A tyrosine sits at the end of a strand in this target, just before a loop that carries a second tyrosine and leads into a helix. Together with the neighbouring strands, these form the site we study. The target is a DUF1795 domain-containing protein from Actinomycetes, possibly a single domain of it, and the binder is a 64-residue minibinder.

Target sequence: MTTYSYPSDTFPTNPKITLDVPEGWEPLIVPATILAIGRTTEAGTFRPNVIVAISRYGAGYELQVAIDAVIAKFGSLEQAAQIGSDVSTINGREWAHIESSFVDSRVGTLVQAAHLAIVEHGEVVDLIQVTGTVTGSQAQDGLINEIREIQRSVVASVG

Starting binder: GKSAKYIKEINGKKYFFIVYYSEKTKKYYLVIANLDDENAGLLDLIVIRLTKEQAEEIKKELEQ

Predicted starting complex, target first:
């Protein structure tokens, strides 16, 4: 008889996630996410948000796979236009950052920023996705910069 | 690692496929993403380990 457990050395707890939240943002409870925040807005307007999700894969999963999938996903959206794509080291960890605009049938033009890292620990590779969303007009008003600052503040750690 | 990438429509839905080789594990993998998932930027990927022979066969199928 063999016992497997979570957490364990093989199946560790999720990485610890911290991020800095500017004034005007508040926590949201969003199913299937680790952490979510939304900016306070007037009723009936799109609420800028940042969500953090973690997906667990086996050994061999690579950050470039996630980058390629996000670029393909954005490119499949209505009137998609890539704003930028970059990989940089932030707080000692490699993060990919991909931004695109597209048209959502319910809201109109959205700008979405995907901020991705992997964490290899135990026998798993955890993909961390920090996704920020604003409308096109909110991006023009500068709210995308608040999203980017939140994303750059993210620290993921294990142990 | 080298990768091969494809977009295919299956039963009216678009999918992104990656077949790649990991230098870290020395194994082949198939990655599948549903491009019609409305949650852009939040990925829910299927990852399947392959033998080399399976990787070659799947690449042939996806290139048709």
């Amino acid at each position: 008889m063999t016992t497997y457990s979570y957490p364990s050395d093989t199946f560790p707890t999720n990485p610890k996630i911290t991020l800095d939240v500017p004034e005007g943002w508040e926590p949201l409870i969003v199913p299937a996410t680790i952490l979510a925040i939304g900016r306070t807005t007037e009723a009936g307007t799109f609420r800028p948000n940042v969500i953090v999700a973690i997906s667990r894969y086996g050994a061999g999963y690579e950050l470039q796979v996630a980058i390629d999938a996000v670029i393909a996903k954005f490119g499949s959206l209505e009137q998609a236009a890539q704003i930028g794509s970059d990989v940089s080291t932030i707080n000692g960890r490699e993060w990919a950052h991909i931004e695109s605009s597209f048209v959502d049938s319910r809201v109109g033009t959205l700008v979405q920023a995907a901020h991705l890292a992997i964490v290899e620990h135990g026998e798993v590779v955890d993909l961390i996705q920090v996704t920020g969303t604003v409308t096109g007009s909110q991006a023009q008003d500068g709210l995308i910069n608040e999203i980017r600052e939140i994303q750059r503040s993210v620290v993921a750690s294990v142990g | 690692g080298k990768s091969a990438k494809y977009i295919k429509e299956i039963n009216g839905k678009k999918y992104f496929f990656i077949v790649y080789y990991s230098e870290k594990t020395k194994k082949y993998y198939l990655v599948i993403a549903n491009l019609d998932d409305e949650n852009a930027g939040l990925l829910d990927l299927i990852v399947i380990r392959l033998t080399k022979e399976q990787a070659e066969e799947i690449k042939k199928e996806l290139e048709q």

Nothing here is measured: the structures are modelled, and each mutation's effect is inferred from a computed assessment of the interface.

At the start, the binder's strands lie against the target's helix and the loop before it, while a long binder loop runs past target K73, Q129 and Y57. We compare each mutant with the reference, meaning the best design so far. Mutations are always in the binder.

## Mutant 1

With N to S at position 34 and L to F at position 35, predicted affinity falls sharply. In the reference, N34 only grazes target K73, while L35 rests against A72, K73 and S76 on the target's helix. The mutant has no reliable pose, so we cannot read its contacts or separate the mutations.

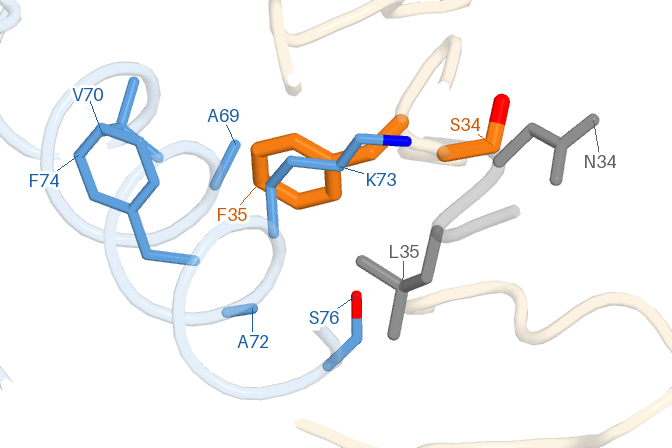
N to S at 34 and L to F at 35, overlaid on the earlier pose near target A72, K73 and S76, with old side chains gray, new ones orange and target residues blue. Dashes in these pictures mark polar contacts in a single prediction; the text follows the consensus of the predictions, so the two can differ.

## Mutant 2

E to K at position 57 brings a large predicted loss. This residue, in the binder's helix, has no lasting contact with the target, and the mutant cannot be placed with confidence. The charge reversal may act indirectly, but the contacts offer no explanation.

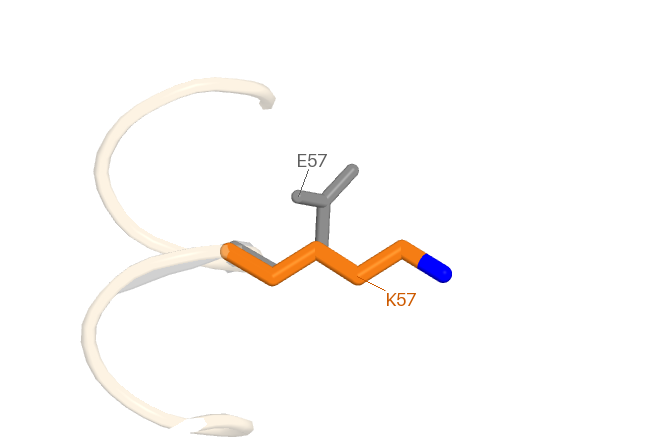
E to K at 57, overlaid on the earlier pose, with no target residue close enough to draw.

## Mutant 3

Combining E to L at position 23, N to D at position 34 and L to F at position 43 makes the modelled interaction much weaker. Binder E23 and N34 are marginal to the interface, but L43 nestles among target A66, A69, V70 and Q129. A rigid ring might crowd that space, though three mutations and an uncertain pose leave the cause open.

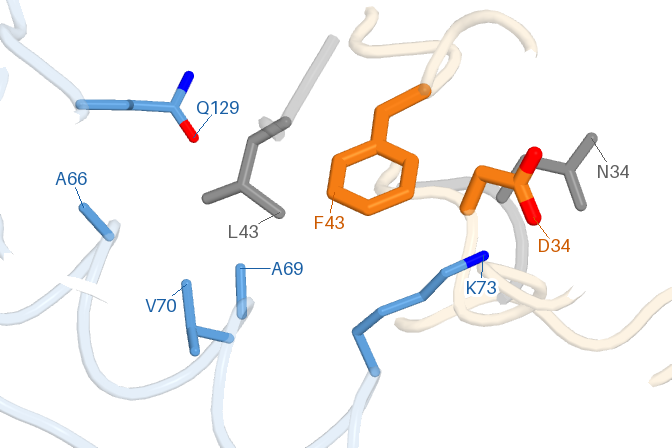
L to F at 43 and N to D at 34, overlaid on the earlier pose near target A66, A69, V70, K73 and Q129.

## Mutant 4

V to L at position 47 leaves predicted affinity about the same. Both side chains reach from a binder strand to target Y57 and Y61, so the extra carbon finds no new partner. We keep valine.

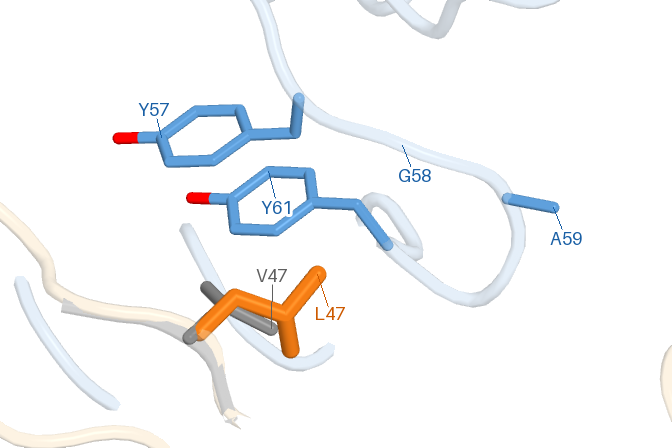
V to L at 47, beside target Y57, G58, A59 and Y61.

## Mutant 5

L to S at position 45 gives a predicted gain. Serine keeps the backbone hydrogen bond and packing with target Y57, but gives up leucine's contacts with Y61 and A69. Nearby, binder L42 reaches target I51 and takes over from binder D37 in making a backbone hydrogen bond to K73. The smaller residue perhaps lets this loop settle differently. This mutant becomes the reference.

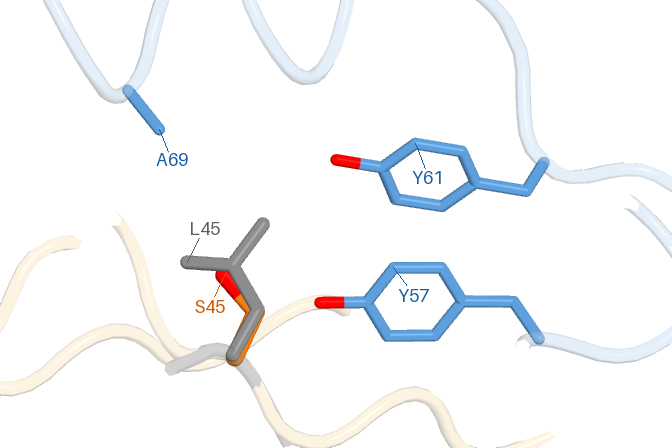
L to S at 45, beside target Y57, Y61 and A69.

## Mutant 6

Predicted affinity drops steeply with I to Y at position 18, L to A at position 42 and S to I at position 45. Binder Y18 trades contact with target V65 for packing and a hydrogen bond with D68. Alanine at 42 loses leucine's hold on target I51, A53 and K73, while I45 leans on A69 and retains the backbone bond to Y57. The pose shifts, and binder T25 and Y29 lose their contacts with target A59 and G60. No single mutation can be blamed.

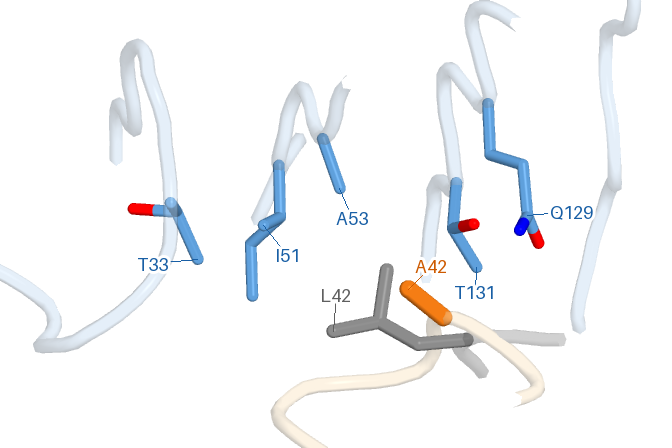
L to A at 42, near target I51, A53, Q129 and T131.

## Mutant 7

K to E at position 5 together with K to N at position 24 produces a large predicted loss. In the reference these lysines form salt bridges, binder K5 with target D68 and binder K24 with target E120. Removing both positive charges, and putting an acid near D68, plausibly spoils that complementarity, although no dependable pose emerges.

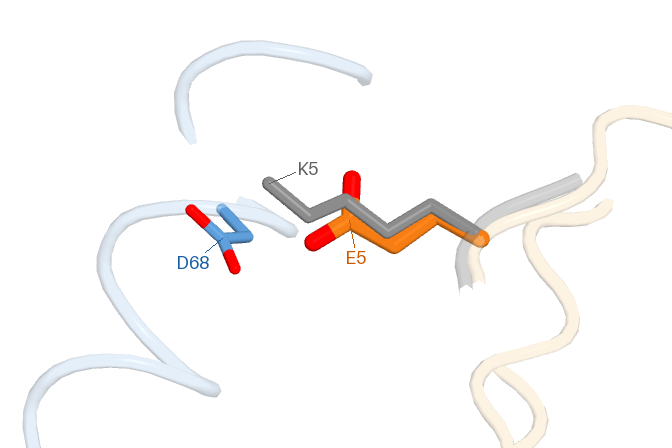
K to E at 5, overlaid on the earlier pose beside target D68.

## Mutant 8

After S to T at position 22, the modelled interaction is far weaker. Binder S22, on a strand, only brushes target G60 and E62, and the mutant's placement is uncertain. Such slight contacts do not explain why an added methyl group costs so much.

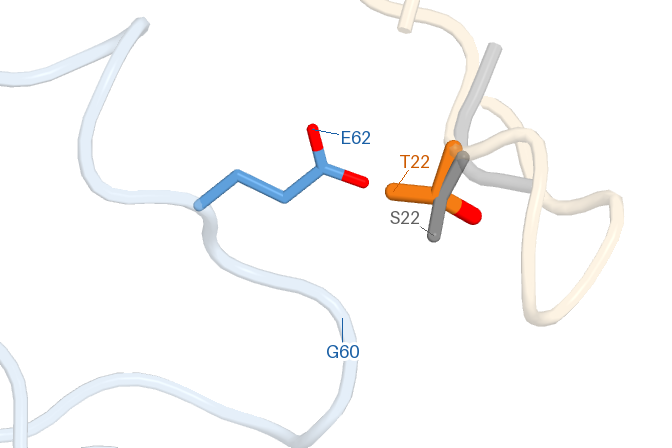
S to T at 22, near target G60 and E62.

## Mutant 9

With K to L at position 14 and D to I at position 44, predicted affinity falls. Before and after, position 14 just skims target S76 and position 44 skims Y57, while binder L43 loses contact with V70. The new hydrophobic side chains appear to find little surface to bury.

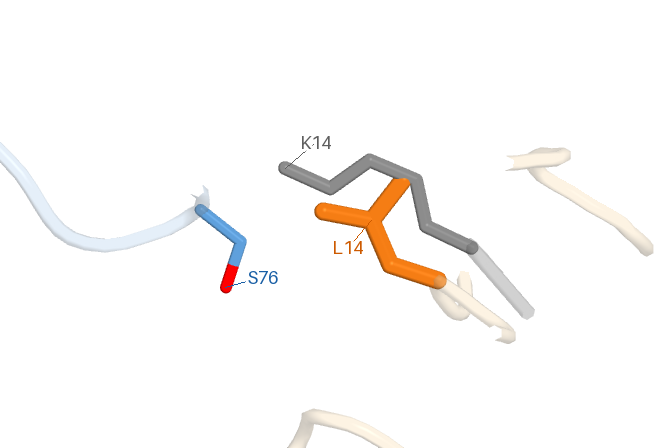
K to L at 14, near target S76.

## Mutant 10

A large predicted loss follows K to L at position 5 and T to G at position 25. Leucine cannot form a salt bridge with target D68, and glycine has no side chain to rest on target A59. The pose is unresolved. Both mutants lacking K5 fare badly, which hints that its charge matters, but each carries a second mutation.

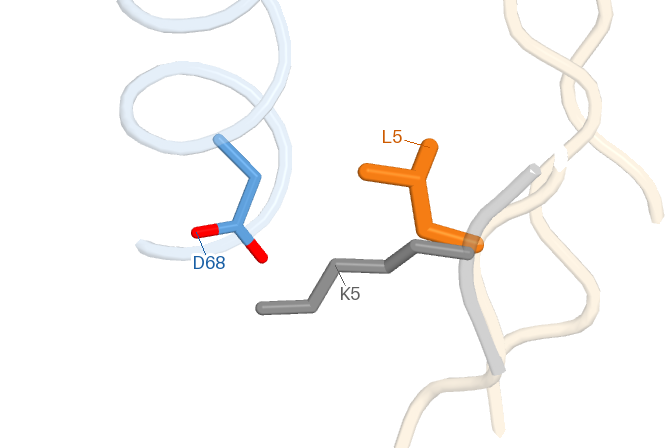
K to L at 5, overlaid on the earlier pose beside target D68.

## Mutant 11

S to Y at position 3 makes the modelled interaction stronger. The serine, in a loop near the binder's N-terminus, makes no consistent contact. Tyrosine hydrogen-bonds to target E62 and lies against Q64, while binder I18 picks up target D68. A long aromatic side chain with a polar tip seems well suited to this polar edge, and we carry it forward.

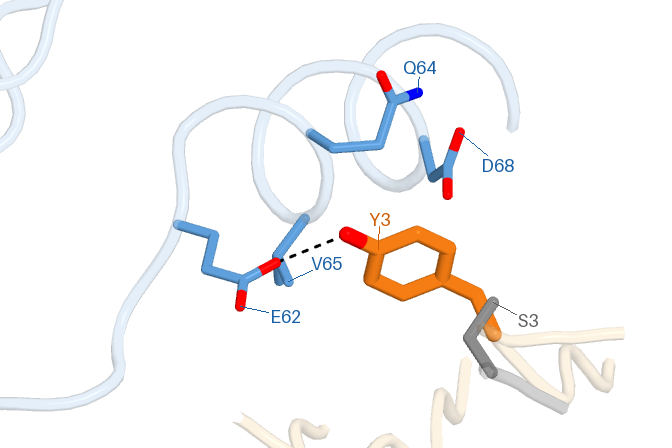
S to Y at 3, beside target E62, Q64, V65 and D68.

## Mutant 12

Predicted affinity rises with L to I at position 43 and V to F at position 47. Isoleucine keeps target A69, V70 and the backbone bond to Q129, exchanging A66 for K73. Phenylalanine keeps target Y57 and Y61 and spreads over G58, A59 and G60, where exposed backbone could suit a flat ring. Binder N39 gains a backbone bond to K73 and L42 meets Q129, while I18 leaves D68. The pair shares the credit and enters the reference.

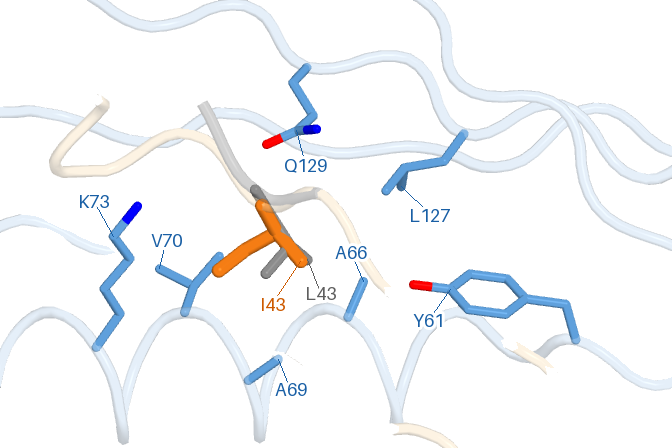
L to I at 43, among target Y61, A66, A69, V70, K73, L127 and Q129.

## Mutant 13

D to A at position 37 makes no clear difference to predicted affinity. Either loop residue only grazes target K73, so the acid seems to contribute little. Binder I43 adds contacts with target A66 and L127, but the reference stands.

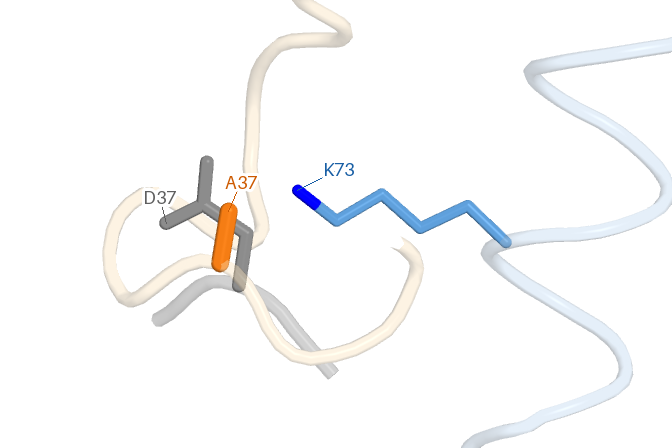
D to A at 37, near target K73.

## Mutant 14

L to F at position 35, now alone, gives a predicted loss. The ring meets the same target residues as leucine: A72, K73 and S76. It may fit this helix surface less comfortably, though the unchanged partners do not show why.

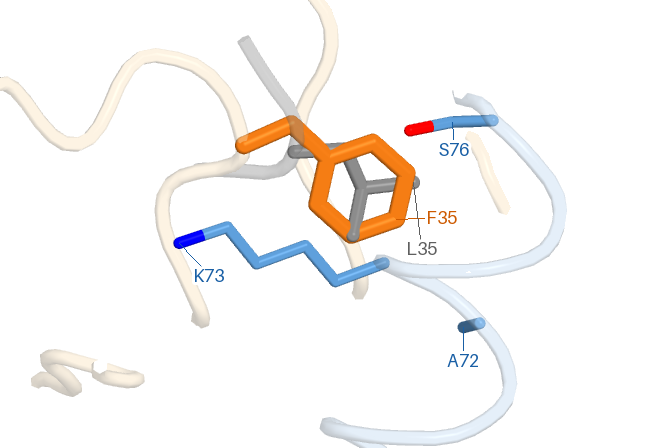
L to F at 35, beside target A72, K73 and S76.

## Mutant 15

With D to S at position 37 and I to Q at position 43, the modelled interaction holds roughly steady. Position 37 still only brushes target K73. Glutamine abandons isoleucine's packing and backbone bond, lightly touching target S55 and Q129, and binder L42 loses its bond to K73. New contacts, binder I18 with target D68 and binder V31 with Y61, may compensate. The reference stays.

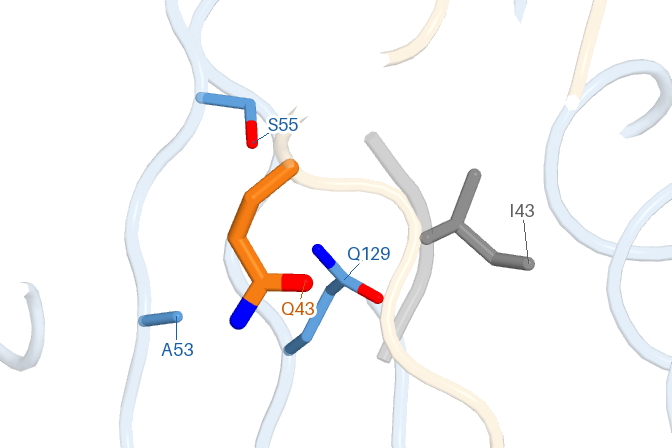
I to Q at 43, with the old binder overlaid on the new pose, near target A53, S55 and Q129.

## Mutant 16

Y to L at position 20 sends predicted affinity far down. From its binder strand, Y20 hydrogen-bonds to the backbone of target G60 and lies against E62 and V65. Leucine has neither hydroxyl nor ring, and the mutant finds no convincing pose, suggesting that this tyrosine anchors the interface.

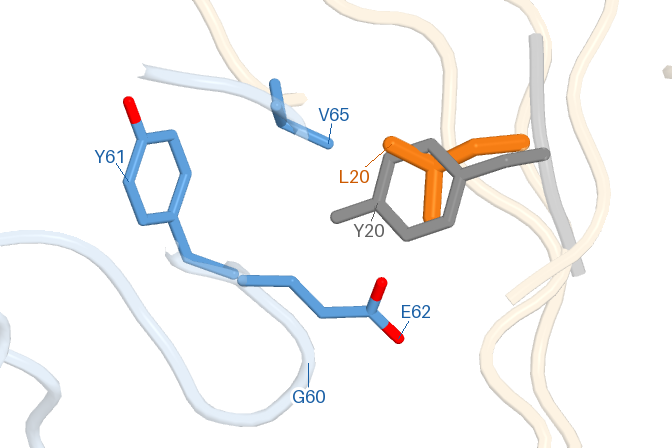
Y to L at 20, overlaid on the earlier pose near target G60, Y61, E62 and V65.

## Mutant 17

A to V at position 33, D to A at position 37 and E to I at position 61 together yield a predicted gain. Binder V33 now just reaches target A69, while binder position 61 stays clear of the target. Around target K73, binder A37 gains a backbone hydrogen bond, N39 switches from a backbone bond to a side-chain one, and L42 loses its bond. Alanine at 37 was neutral alone, so the gain probably needs at least one of the other mutations. All three are kept.

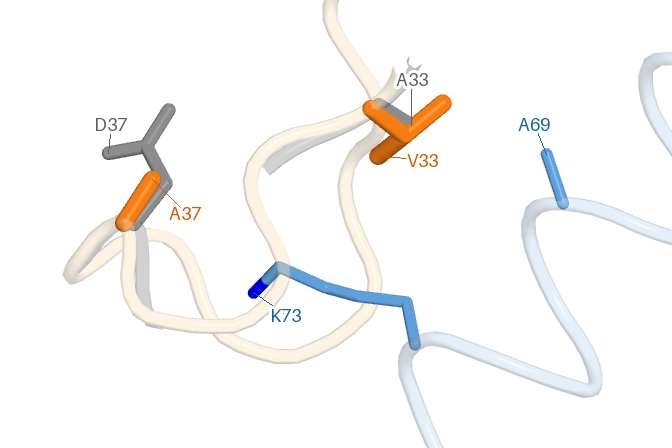
D to A at 37 and A to V at 33, near target A69 and K73.

## What the predictions favor

Mutant 17 is the best design overall, with a confidently modelled interface and predicted affinity far above the start. It carries Y3, V33, A37, I43, S45, F47 and I61.

Final binder: GKYAKYIKEINGKKYFFIVYYSEKTKKYYLVIVNLDAENAGLIDSIFIRLTKEQAEEIKKILEQ

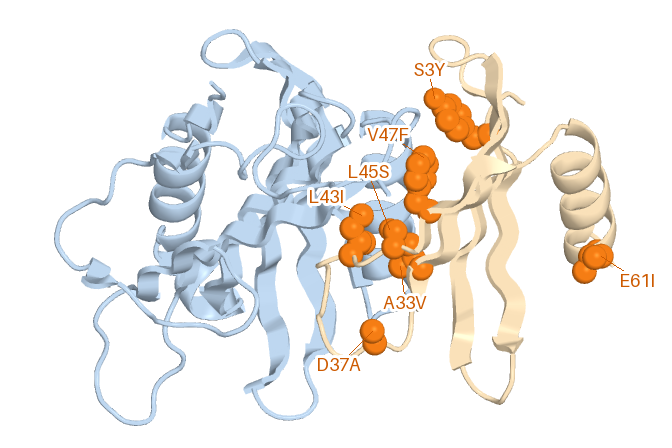
The final complex, with the target pale blue, the binder pale orange and side chains that differ from the start as orange spheres.

Along the target's stretch from Y57 to V65, the predictions favor aromatic binder residues. Tyrosines at 3 and 20 combine packing with hydrogen bonds, and each is supported by a single mutation. Binder Y29 bonds to the backbone of target A59, and F47 covers the target's tyrosines, though its benefit is never isolated.

Against the target's helix, the favored design presents hydrophobic F16, I18, V31, L35 and I43, although glutamine at 43 is tolerated alongside serine at 37. Its long loop hydrogen-bonds, mostly through backbone, to target Y57, K73, Q112 and Q129, with serine preferred to leucine at 45. Lysines at 5 and 24 complement target D68 and E120.

The predictions argue against leucine at 20, phenylalanine at 35 and, less certainly, removing those lysines. They also disfavor threonine at 22 and lysine at 57, so even binder positions with little or no target contact deserve care.